Researcher: The target is large ribosomal subunit protein bL21 from a Candidatus Saccharibacteria bacterium: MKKAVIVSGGVQHLVAEGDVIEVNFVGDKKTIDFTPIMIVDGKESVLESKKLEAVRVSAKVLEQLQGDKVVALRYKAKKRVHTKRGHRQKLTKLQVTSIK

The starting antibody Fv, numbered sequentially along each chain, is: VH: QVQLVQSGAEVKKPGASVKVSCKASGYTGDLDFIHWVRQAPGQGLEWMGTILLDYDWANYAQKFQGRVSMTRDTSTSTVYMELSSLRYEDTAVYYCARYVLRYTGSQNRPISQGLAYWGQGTLVTVSS VL: QSVLTQPASVSGSPGQSITISCTGTSSDVGFYGSFSWYQQHPGKAPKLMIYEVSKRPSGVSSRFSGSKSGNTASLTISGLQAEDEADYYCFSMLKNLSAVFGGGTKLTVL

The two are predicted to dock like this:
Amino acid sequence: MKKAVIVSGGVQHLVAEGDVIEVNFVGDKKTIDFTPIMIVDGKESVLESKKLEAVRVSAKVLEQLQGDKVVALRYKAKKRVHTKRGHRQKLTKLQVTSIK
Amino acid sequence: QVQLVQSGAEVKKPGASVKVSCKASGYTGDLDFIHWVRQAPGQGLEWMGTILLDYDWANYAQKFQGRVSMTRDTSTSTVYMELSSLRYEDTAVYYCARYVLRYTGSQNRPISQGLAYWGQGTLVTVSS
Amino acid sequence: QSVLTQPASVSGSPGQSITISCTGTSSDVGFYGSFSWYQQHPGKAPKLMIYEVSKRPSGVSSRFSGSKSGNTASLTISGLQAEDEADYYCFSMLKNLSAVFGGGTKLTVL
Repeated sequence: MKKAVIVSGGVQHLVAEGDVIEVNFVGDKKTIDFTPIMIVDGKESVLESKKLEAVRVSAKVLEQLQGDKVVALRYKAKKRVHTKRGHRQKLTKLQVTSIK
Repeated sequence: QVQLVQSGAEVKKPGASVKVSCKASGYTGDLDFIHWVRQAPGQGLEWMGTILLDYDWANYAQKFQGRVSMTRDTSTSTVYMELSSLRYEDTAVYYCARYVLRYTGSQNRPISQGLAYWGQGTLVTVSS
Repeated sequence: QSVLTQPASVSGSPGQSITISCTGTSSDVGFYGSFSWYQQHPGKAPKLMIYEVSKRPSGVSSRFSGSKSGNTASLTISGLQAEDEADYYCFSMLKNLSAVFGGGTKLTVL
């Protein structure tokens, strides 16, 4: 089975066609393409970076999600002041439709 | 459960080569990267390159391109780092470190993106 | 190719909080957005303390936390203890699955 390493929001994902993954918010798109950084296809097969420029990992957006609050960013950005609001991490749920 | 065991210390003359082994044991994921990192006396960590344990692929730091070669023996789950044309400044402790990138399909989540597992280090001394 | 810049040393007293910075000097740093931090005591192999900017592996004290703003990652150690005295390295993966370490920061507990 062909697999690809893609990067989204600074996180590496090893994915195959049909996989569902959660990534950081990618905007109001319905589809997204990635250029993989590595392809693993069969035994001992890894495609070279030159060949990867023509390869695309296509995914469709299944839904936009809100995750848990991101408290660390609040401490870094502000003085120590009580706040009534937290910030929620936006996530996007993708399904990989093809690796070609 | 995951362990990395390296070969013993070496003393080499300038101009020679050294080959350090790193045997990986324990559970393996879909992609096992073995990174090589060295540390000269009193200095910081220096990344040398990485090799996949189960696939024919390696990537070397530009500084070492042409002098370093990383190979593997999948039957023993062992990788090797060979550094040629040794100089006095190549005196260092050489570490292997393992990064496992698991398949994240269906309901599984990525396990870790860091170098979680380290060998004990191999001292290579270059002296005349 | 990318440089990760850390202060050469930091110091603190027991019970204090300290922060070690790690700043990338090129656009390649943070391309993956995945910073990690390693603790090293003399004569020992490095130990992973923080991965993916802010995640803590099992067995690492909650006194250690990580964050990022722009190209600067930070490691914060609260409730400083004598055993925290060590060298600390930031690390970033780059394009082509290459990588770089910062120059390291010596933490002294006074």

Modeller: All structures and binding effects here are computed predictions, not experimental measurements.

Researcher: VH Arg102, in CDR-H3, only grazes target Leu14. What does p.Arg102Leu do to complex formation?

Modeller: It is predicted to leave it about the same, so the starting design remains the current lead. Leucine grazes Leu14 too, and VH Trp57 picks up target Glu48. The arginine's charge appears to contribute little.

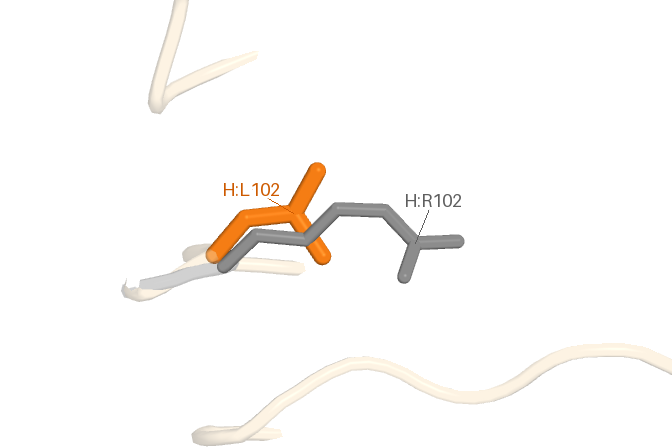
VH p.Arg102Leu, with no target residue near enough to draw; close-ups show old side chains in gray, new ones in orange and target residues in blue. Each close-up shows one of several predicted models, with close polar atoms joined by dashes; the text goes by what most predictions agree on, which may be fewer bonds.

Researcher: VH Asp30, in CDR-H1, brushes target Lys3 and Leu14. Is p.Asp30Leu likely to gain or lose affinity?

Modeller: Likely to lose it, and the mutant has no reliable pose. Aspartate may support the loop's shape or complement Lys3, though such light contacts cannot settle that.

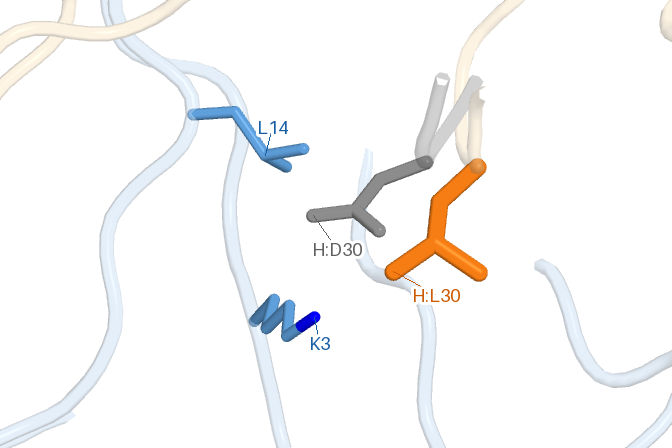
VH p.Asp30Leu overlaid on the earlier pose, near target Lys3 and Leu14.

Researcher: VL Asn96, in CDR-L3, has no consistent target contact. Should I expect p.Asn96Pro to boost binding?

Modeller: Yes, a boost is predicted, and this becomes the current lead. Proline packs against target Ile37. VL Tyr32 trades packing on target Val7 for a backbone hydrogen bond to Gln12, and VL Ser34 gains hydrogen bonds to the target's Gly10 backbone. The ring plausibly supplies a nonpolar surface while stiffening the loop.

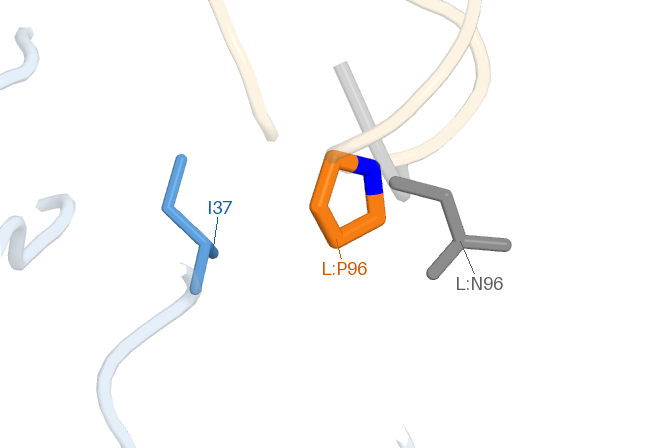
VL p.Asn96Pro beside target Ile37.

Researcher: VH Trp57, in CDR-H2, rests on target Met38 and Leu47, while VH Thr104, in CDR-H3, skims Leu14 and Ile21. Is p.Trp57Val/p.Thr104Leu a gain, loss, or wash?

Modeller: A predicted loss. Valine keeps only Leu47, and leucine finds no steady partner. VH Tyr55 and Ser106 gain contacts, but VL Ser34 loses its backbone pairing with target Gly10. Either swap could be responsible.

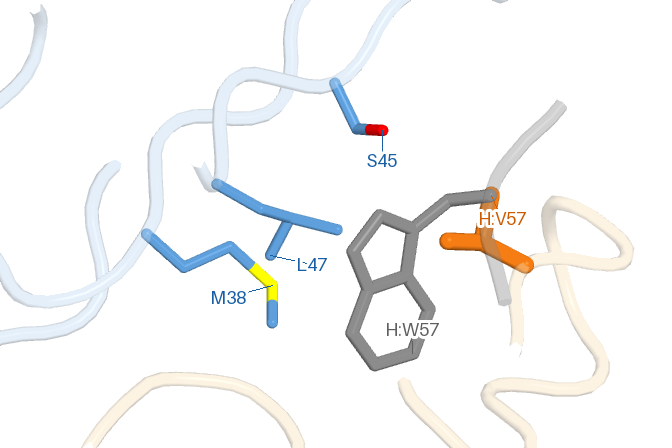
VH p.Trp57Val with target Met38, Ser45 and Leu47.

Researcher: VH Phe33 packs on target Met38, and VL Pro96 on Ile37. How does VH p.Phe33Ile/VL p.Pro96Val affect complex formation?

Modeller: It is predicted to be strongly disfavoured, with no dependable pose. Both positions stay nonpolar, so shape may matter: isoleucine lacks a flat face for the methionine, and valine lacks proline's backbone restraint.

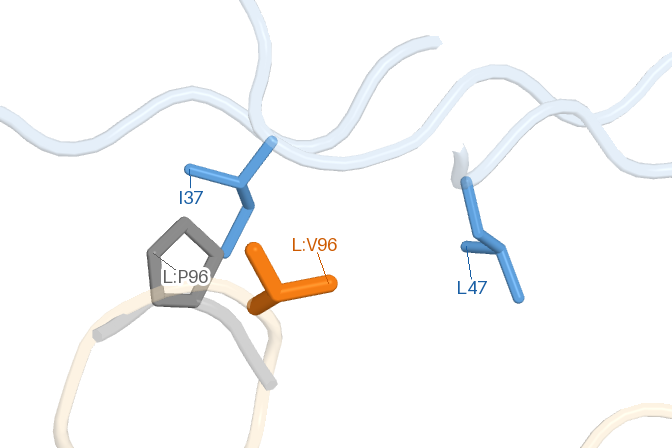
VL p.Pro96Val overlaid on the earlier pose, with target Ile37 and Leu47.

Researcher: VH Leu101 sits against target Val5 and Gln12, and VL Pro96 still meets Ile37. Would VH p.Leu101Val/VL p.Pro96Leu gain or lose affinity?

Modeller: Likely to lose a great deal, and the pose is uncertain. Valine may fall short of the target strands. Proline's removal is shared with the previous mutant, but neither isolates it.

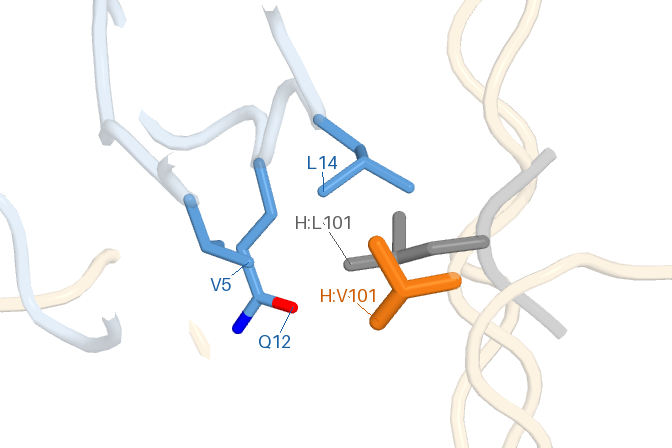
VH p.Leu101Val with target Val5, Gln12 and Leu14.

Researcher: VH Leu31 packs against target Leu14, and VL Ser34 hydrogen-bonds to the Gly10 backbone. Should VH p.Leu31Phe/VL p.Ser34Gln boost binding?

Modeller: No, expect a steep decline, with no trustworthy pose. Both swaps add bulk where the partners already meet, so crowding at either site is plausible.

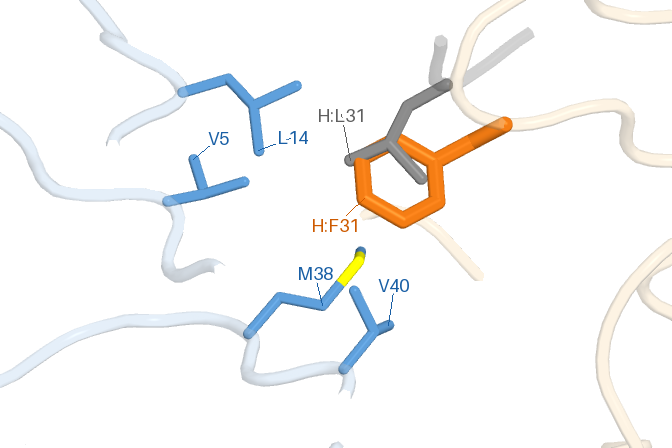
VH p.Leu31Phe among target Val5, Leu14, Met38 and Val40.

Researcher: VH Asp30 grazes target Leu14, and VH Leu31 packs on it. Quick check on p.Asp30Thr/p.Leu31His: gain, loss, or wash?

Modeller: A large predicted loss, without a settled pose. Histidine brings a polar ring to a greasy patch, which may be costly. Losing Asp30 could also contribute, as it did alone.

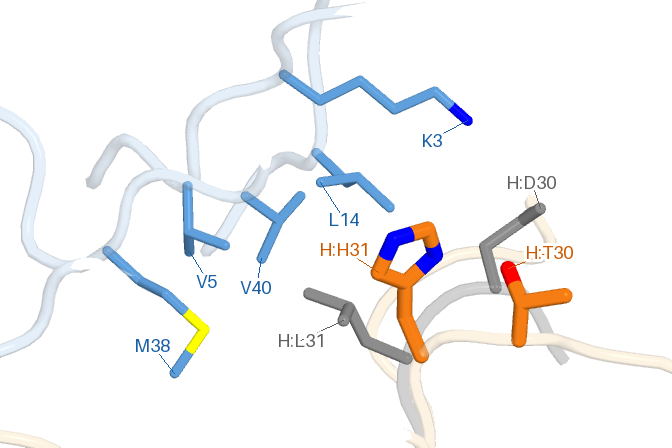
VH p.Asp30Thr/p.Leu31His overlaid on the earlier pose, near target Lys3, Val5, Leu14, Met38 and Val40.

Researcher: VH Asp30 lightly touches target Leu14, as VL Gly30 does Gly10. What about complex formation with VH p.Asp30Asn/VL p.Gly30Asp?

Modeller: It is predicted to be disfavoured. Neither new residue holds a contact, and two hydrogen bonds disappear, from VL Tyr32 to target Gln12 and VL Ser34 to Gly10. Replacing glycine may disturb CDR-L1, though the VH swap may matter too.

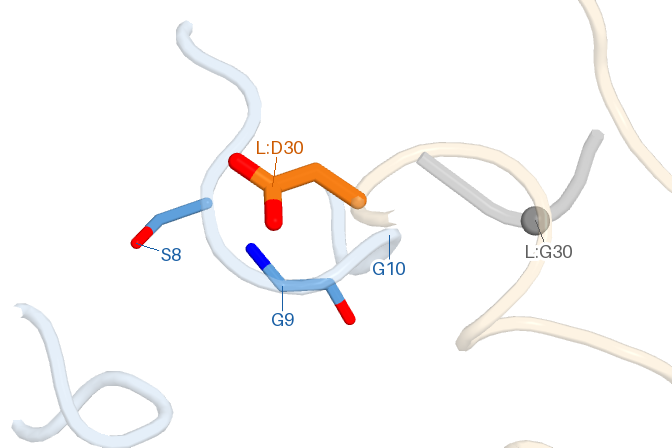
VL p.Gly30Asp, with the old binder overlaid on the new pose, near target Ser8, Gly9 and Gly10.

Researcher: VH Tyr55 packs on target Val40 and Lys43 and hydrogen-bonds to the Gly42 backbone. VH Arg102 brushes Leu14. Does p.Tyr55Phe/p.Arg102Gly gain or lose affinity?

Modeller: It likely loses affinity. Phenylalanine keeps the packing but has no hydroxyl for Gly42, and glycine still skims Leu14. VL Leu97 reaches target Leu47, while VL Tyr32 and Ser34 each lose a hydrogen bond. The missing hydroxyl or a looser CDR-H3 could explain it.

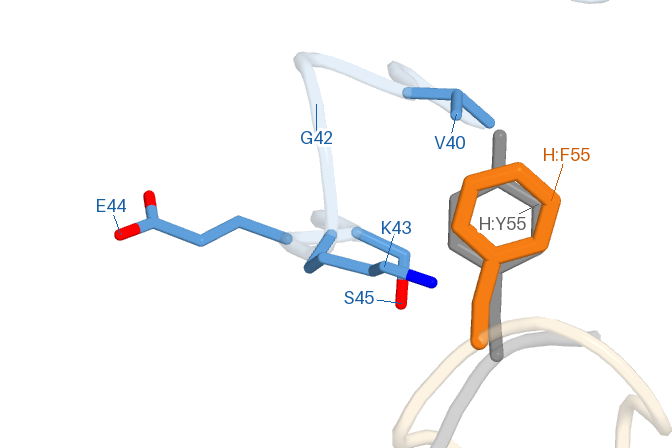
VH p.Tyr55Phe along target Val40, Gly42, Lys43, Glu44 and Ser45.

Researcher: VL Ser34 has those hydrogen bonds to the target's Gly10 backbone. Should p.Ser34Asn alone boost binding?

Modeller: No, expect a decline. Asparagine loses them and merely brushes target Gln12, and VH Tyr103 leaves target Ala16. As with glutamine, a larger side chain probably obstructs the close approach of the backbones.

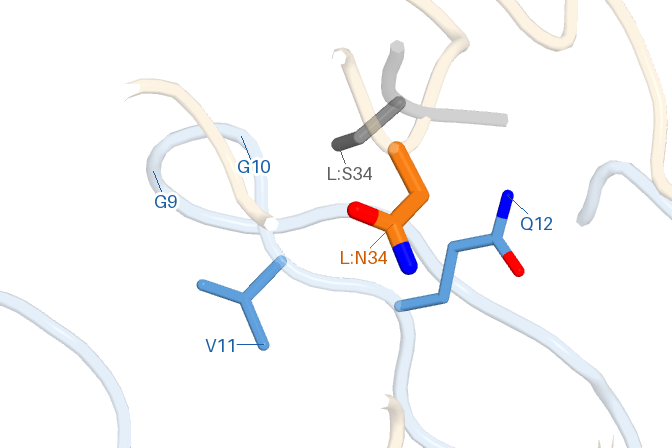
VL p.Ser34Asn beside target Gly9, Gly10, Val11 and Gln12.

Researcher: VH Leu101 lies on target Val5 and Gln12. Is p.Leu101Tyr a gain, loss, or wash?

Modeller: A heavy predicted loss, with no credible pose. Tyrosine is probably too big. Together with the valine mutant, which carried another swap, this suggests a leucine-sized space.

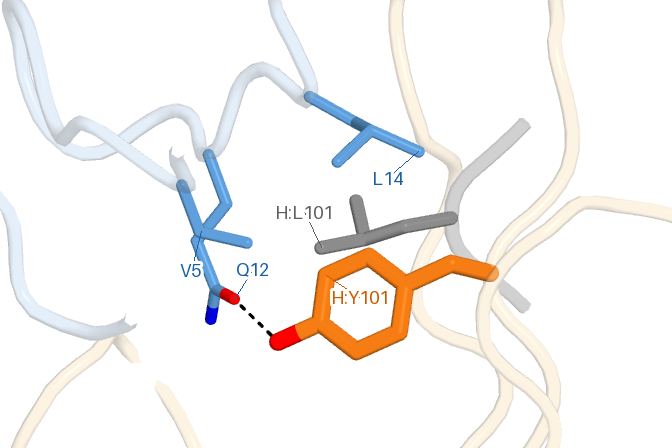
VH p.Leu101Tyr with target Val5, Gln12 and Leu14.

Researcher: VH Arg102 and VL Gly30 just graze target Leu14 and Gly10, respectively. How does VH p.Arg102Lys/VL p.Gly30Tyr affect complex formation?

Modeller: It is predicted to be disfavoured. Lysine still grazes Leu14, tyrosine makes no lasting contact, and VL Tyr32 and Ser34 again shed hydrogen bonds. Since VH position 102 tolerated leucine, the glycine swap is the likelier cause.

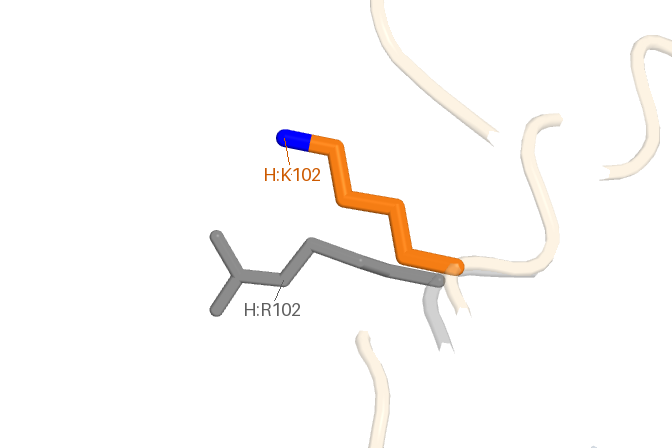
VH p.Arg102Lys, with no target residue near enough to draw.

Researcher: VH Phe33 rests on target Met38, and VL Gly33 skims Gly10 and Gln12. Would VH p.Phe33Val/VL p.Gly33Asp gain or lose affinity?

Modeller: Likely to lose it sharply, with no reliable pose. Valine may leave Met38 poorly covered, or aspartate may force a charge against the target's Gly10 turn. The two effects cannot be separated.

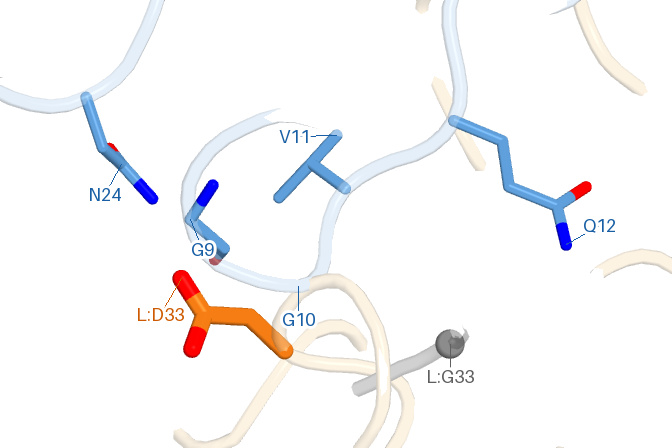
VL p.Gly33Asp overlaid on the earlier pose, near target Gly9, Gly10, Val11, Gln12 and Asn24.

Researcher: Back to VH Trp57, on target Met38 and Leu47, and VH Thr104, brushing Leu14 and Ile21. Should p.Trp57Lys/p.Thr104Ala boost binding?

Modeller: Yes, a boost is predicted, and both swaps join the current lead. The pose shifts. Lysine hydrogen-bonds to target Ser45, including its backbone, and packs on Leu47, while alanine pairs backbones with Leu14. VH Tyr55 adds target Glu44 and Ser45, and VL Pro96 adds Leu47, although VL Tyr32 loses its Gln12 bond.

Unlike valine, lysine offers both a nonpolar stem and a polar tip, and alanine may allow a closer approach than leucine. Neither can be credited alone.

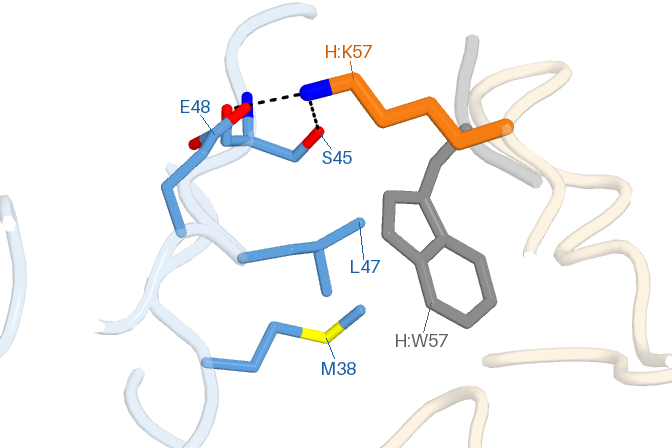
VH p.Trp57Lys with target Met38, Ser45, Leu47 and Glu48.

Researcher: VH Gln113 hydrogen-bonds to the target's Gln12 backbone, and VL Tyr32 grazes Val7. Is VH p.Gln113Leu/VL p.Tyr32Trp a gain, loss, or wash?

Modeller: A predicted loss. Neither replacement keeps a steady contact. Leucine cannot make the amide's hydrogen bond, a plausible cost, though tryptophan may also fit poorly.

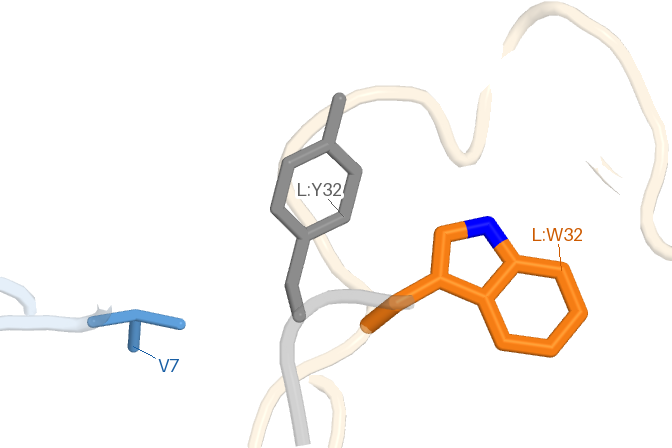
VL p.Tyr32Trp near target Val7.

Researcher: VH Tyr103 spans target Lys3, Leu14, Val15, Ala16 and Asp19, hydrogen-bonding to the last. VH Gln113 bonds to the Gln12 backbone. What does p.Tyr103Arg/p.Gln113Asn do to complex formation?

Modeller: It is predicted to be favoured, making this the current lead. Arginine packs on target Met1 and Asp19 and forms a salt bridge with Asp19. Asparagine keeps the backbone bond and also packs on Gln12. Charge pairing, a snugger amide or both may outweigh the loss of tyrosine's broad packing and of VH Leu101's contact with Leu14.

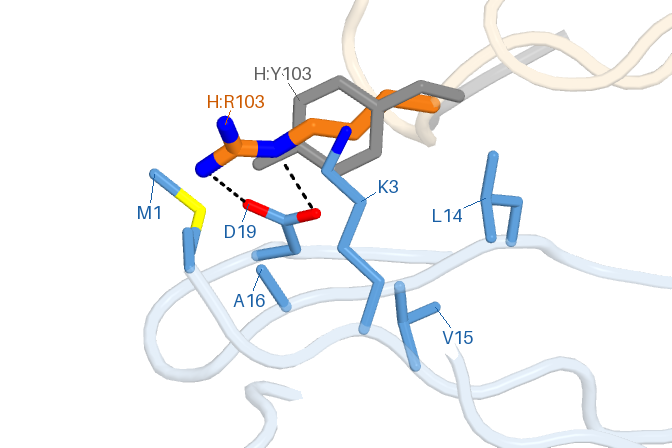
VH p.Tyr103Arg with target Met1, Lys3, Leu14, Val15, Ala16 and Asp19.

Researcher: VL Ser34 now only brushes target Gly10, Val11 and Gln12. Would p.Ser34Ala gain or lose affinity?

Modeller: Likely neither; affinity probably holds, and the current lead stays. Alanine pairs backbones with Gly10, and VH Asn113 picks up target Val11. In this pose, small size seems to matter more than the hydroxyl.

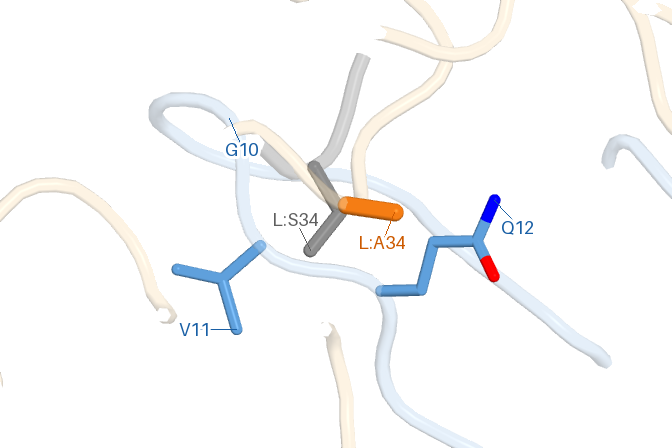
VL p.Ser34Ala beside target Gly10, Val11 and Gln12.

Researcher: Which design is best overall?

Modeller: The one with VH p.Trp57Lys/p.Tyr103Arg/p.Thr104Ala/p.Gln113Asn and VL p.Asn96Pro. It is predicted to bind far better than the start, with a confidently modelled interface: VH: QVQLVQSGAEVKKPGASVKVSCKASGYTGDLDFIHWVRQAPGQGLEWMGTILLDYDKANYAQKFQGRVSMTRDTSTSTVYMELSSLRYEDTAVYYCARYVLRRAGSQNRPISNGLAYWGQGTLVTVSS VL: QSVLTQPASVSGSPGQSITISCTGTSSDVGFYGSFSWYQQHPGKAPKLMIYEVSKRPSGVSSRFSGSKSGNTASLTISGLQAEDEADYYCFSMLKPLSAVFGGGTKLTVL

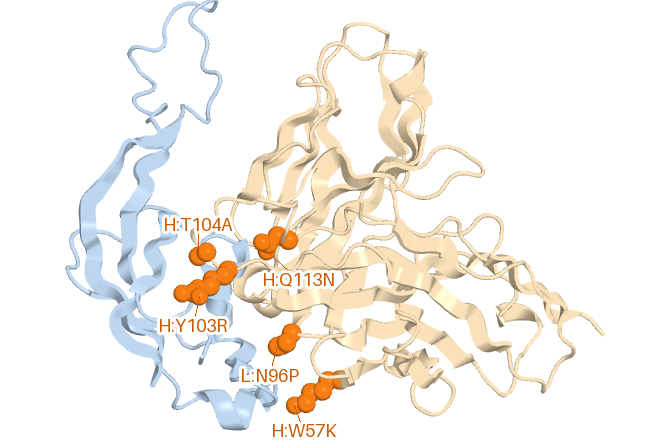
The final complex, with the target in pale blue, the binder in pale orange and side chains that differ from the start as orange spheres.

Researcher: What does this target want from a binder?

Modeller: The predictions favour closely fitted nonpolar side chains over its strands: VH Leu31 on target Leu14, VH Leu101 on Val5 and Gln12, VH Phe33 and Leu52 on Met38, and VL Pro96 on Ile37 and Leu47.

Around that core, they favour polar groups with specific partners: VH Tyr55's hydroxyl for the target's Gly42 backbone, VH Lys57 for Ser45, VH Arg103 for Asp19, and a VH Asn113 amide joining VH Tyr99 at Gln12. Small residues appear to suit close backbone approaches, as with VH Ala104 and serine or alanine at VL position 34.

They argue against bulk at VH position 101 or VL position 34, and against replacing VH Asp30 despite its modest contact. Changes to VH Leu31, VH Phe33, VL Pro96 or the glycines at VL positions 30 and 33 also look risky, although that evidence, like the case for the new VH residues, comes from paired swaps.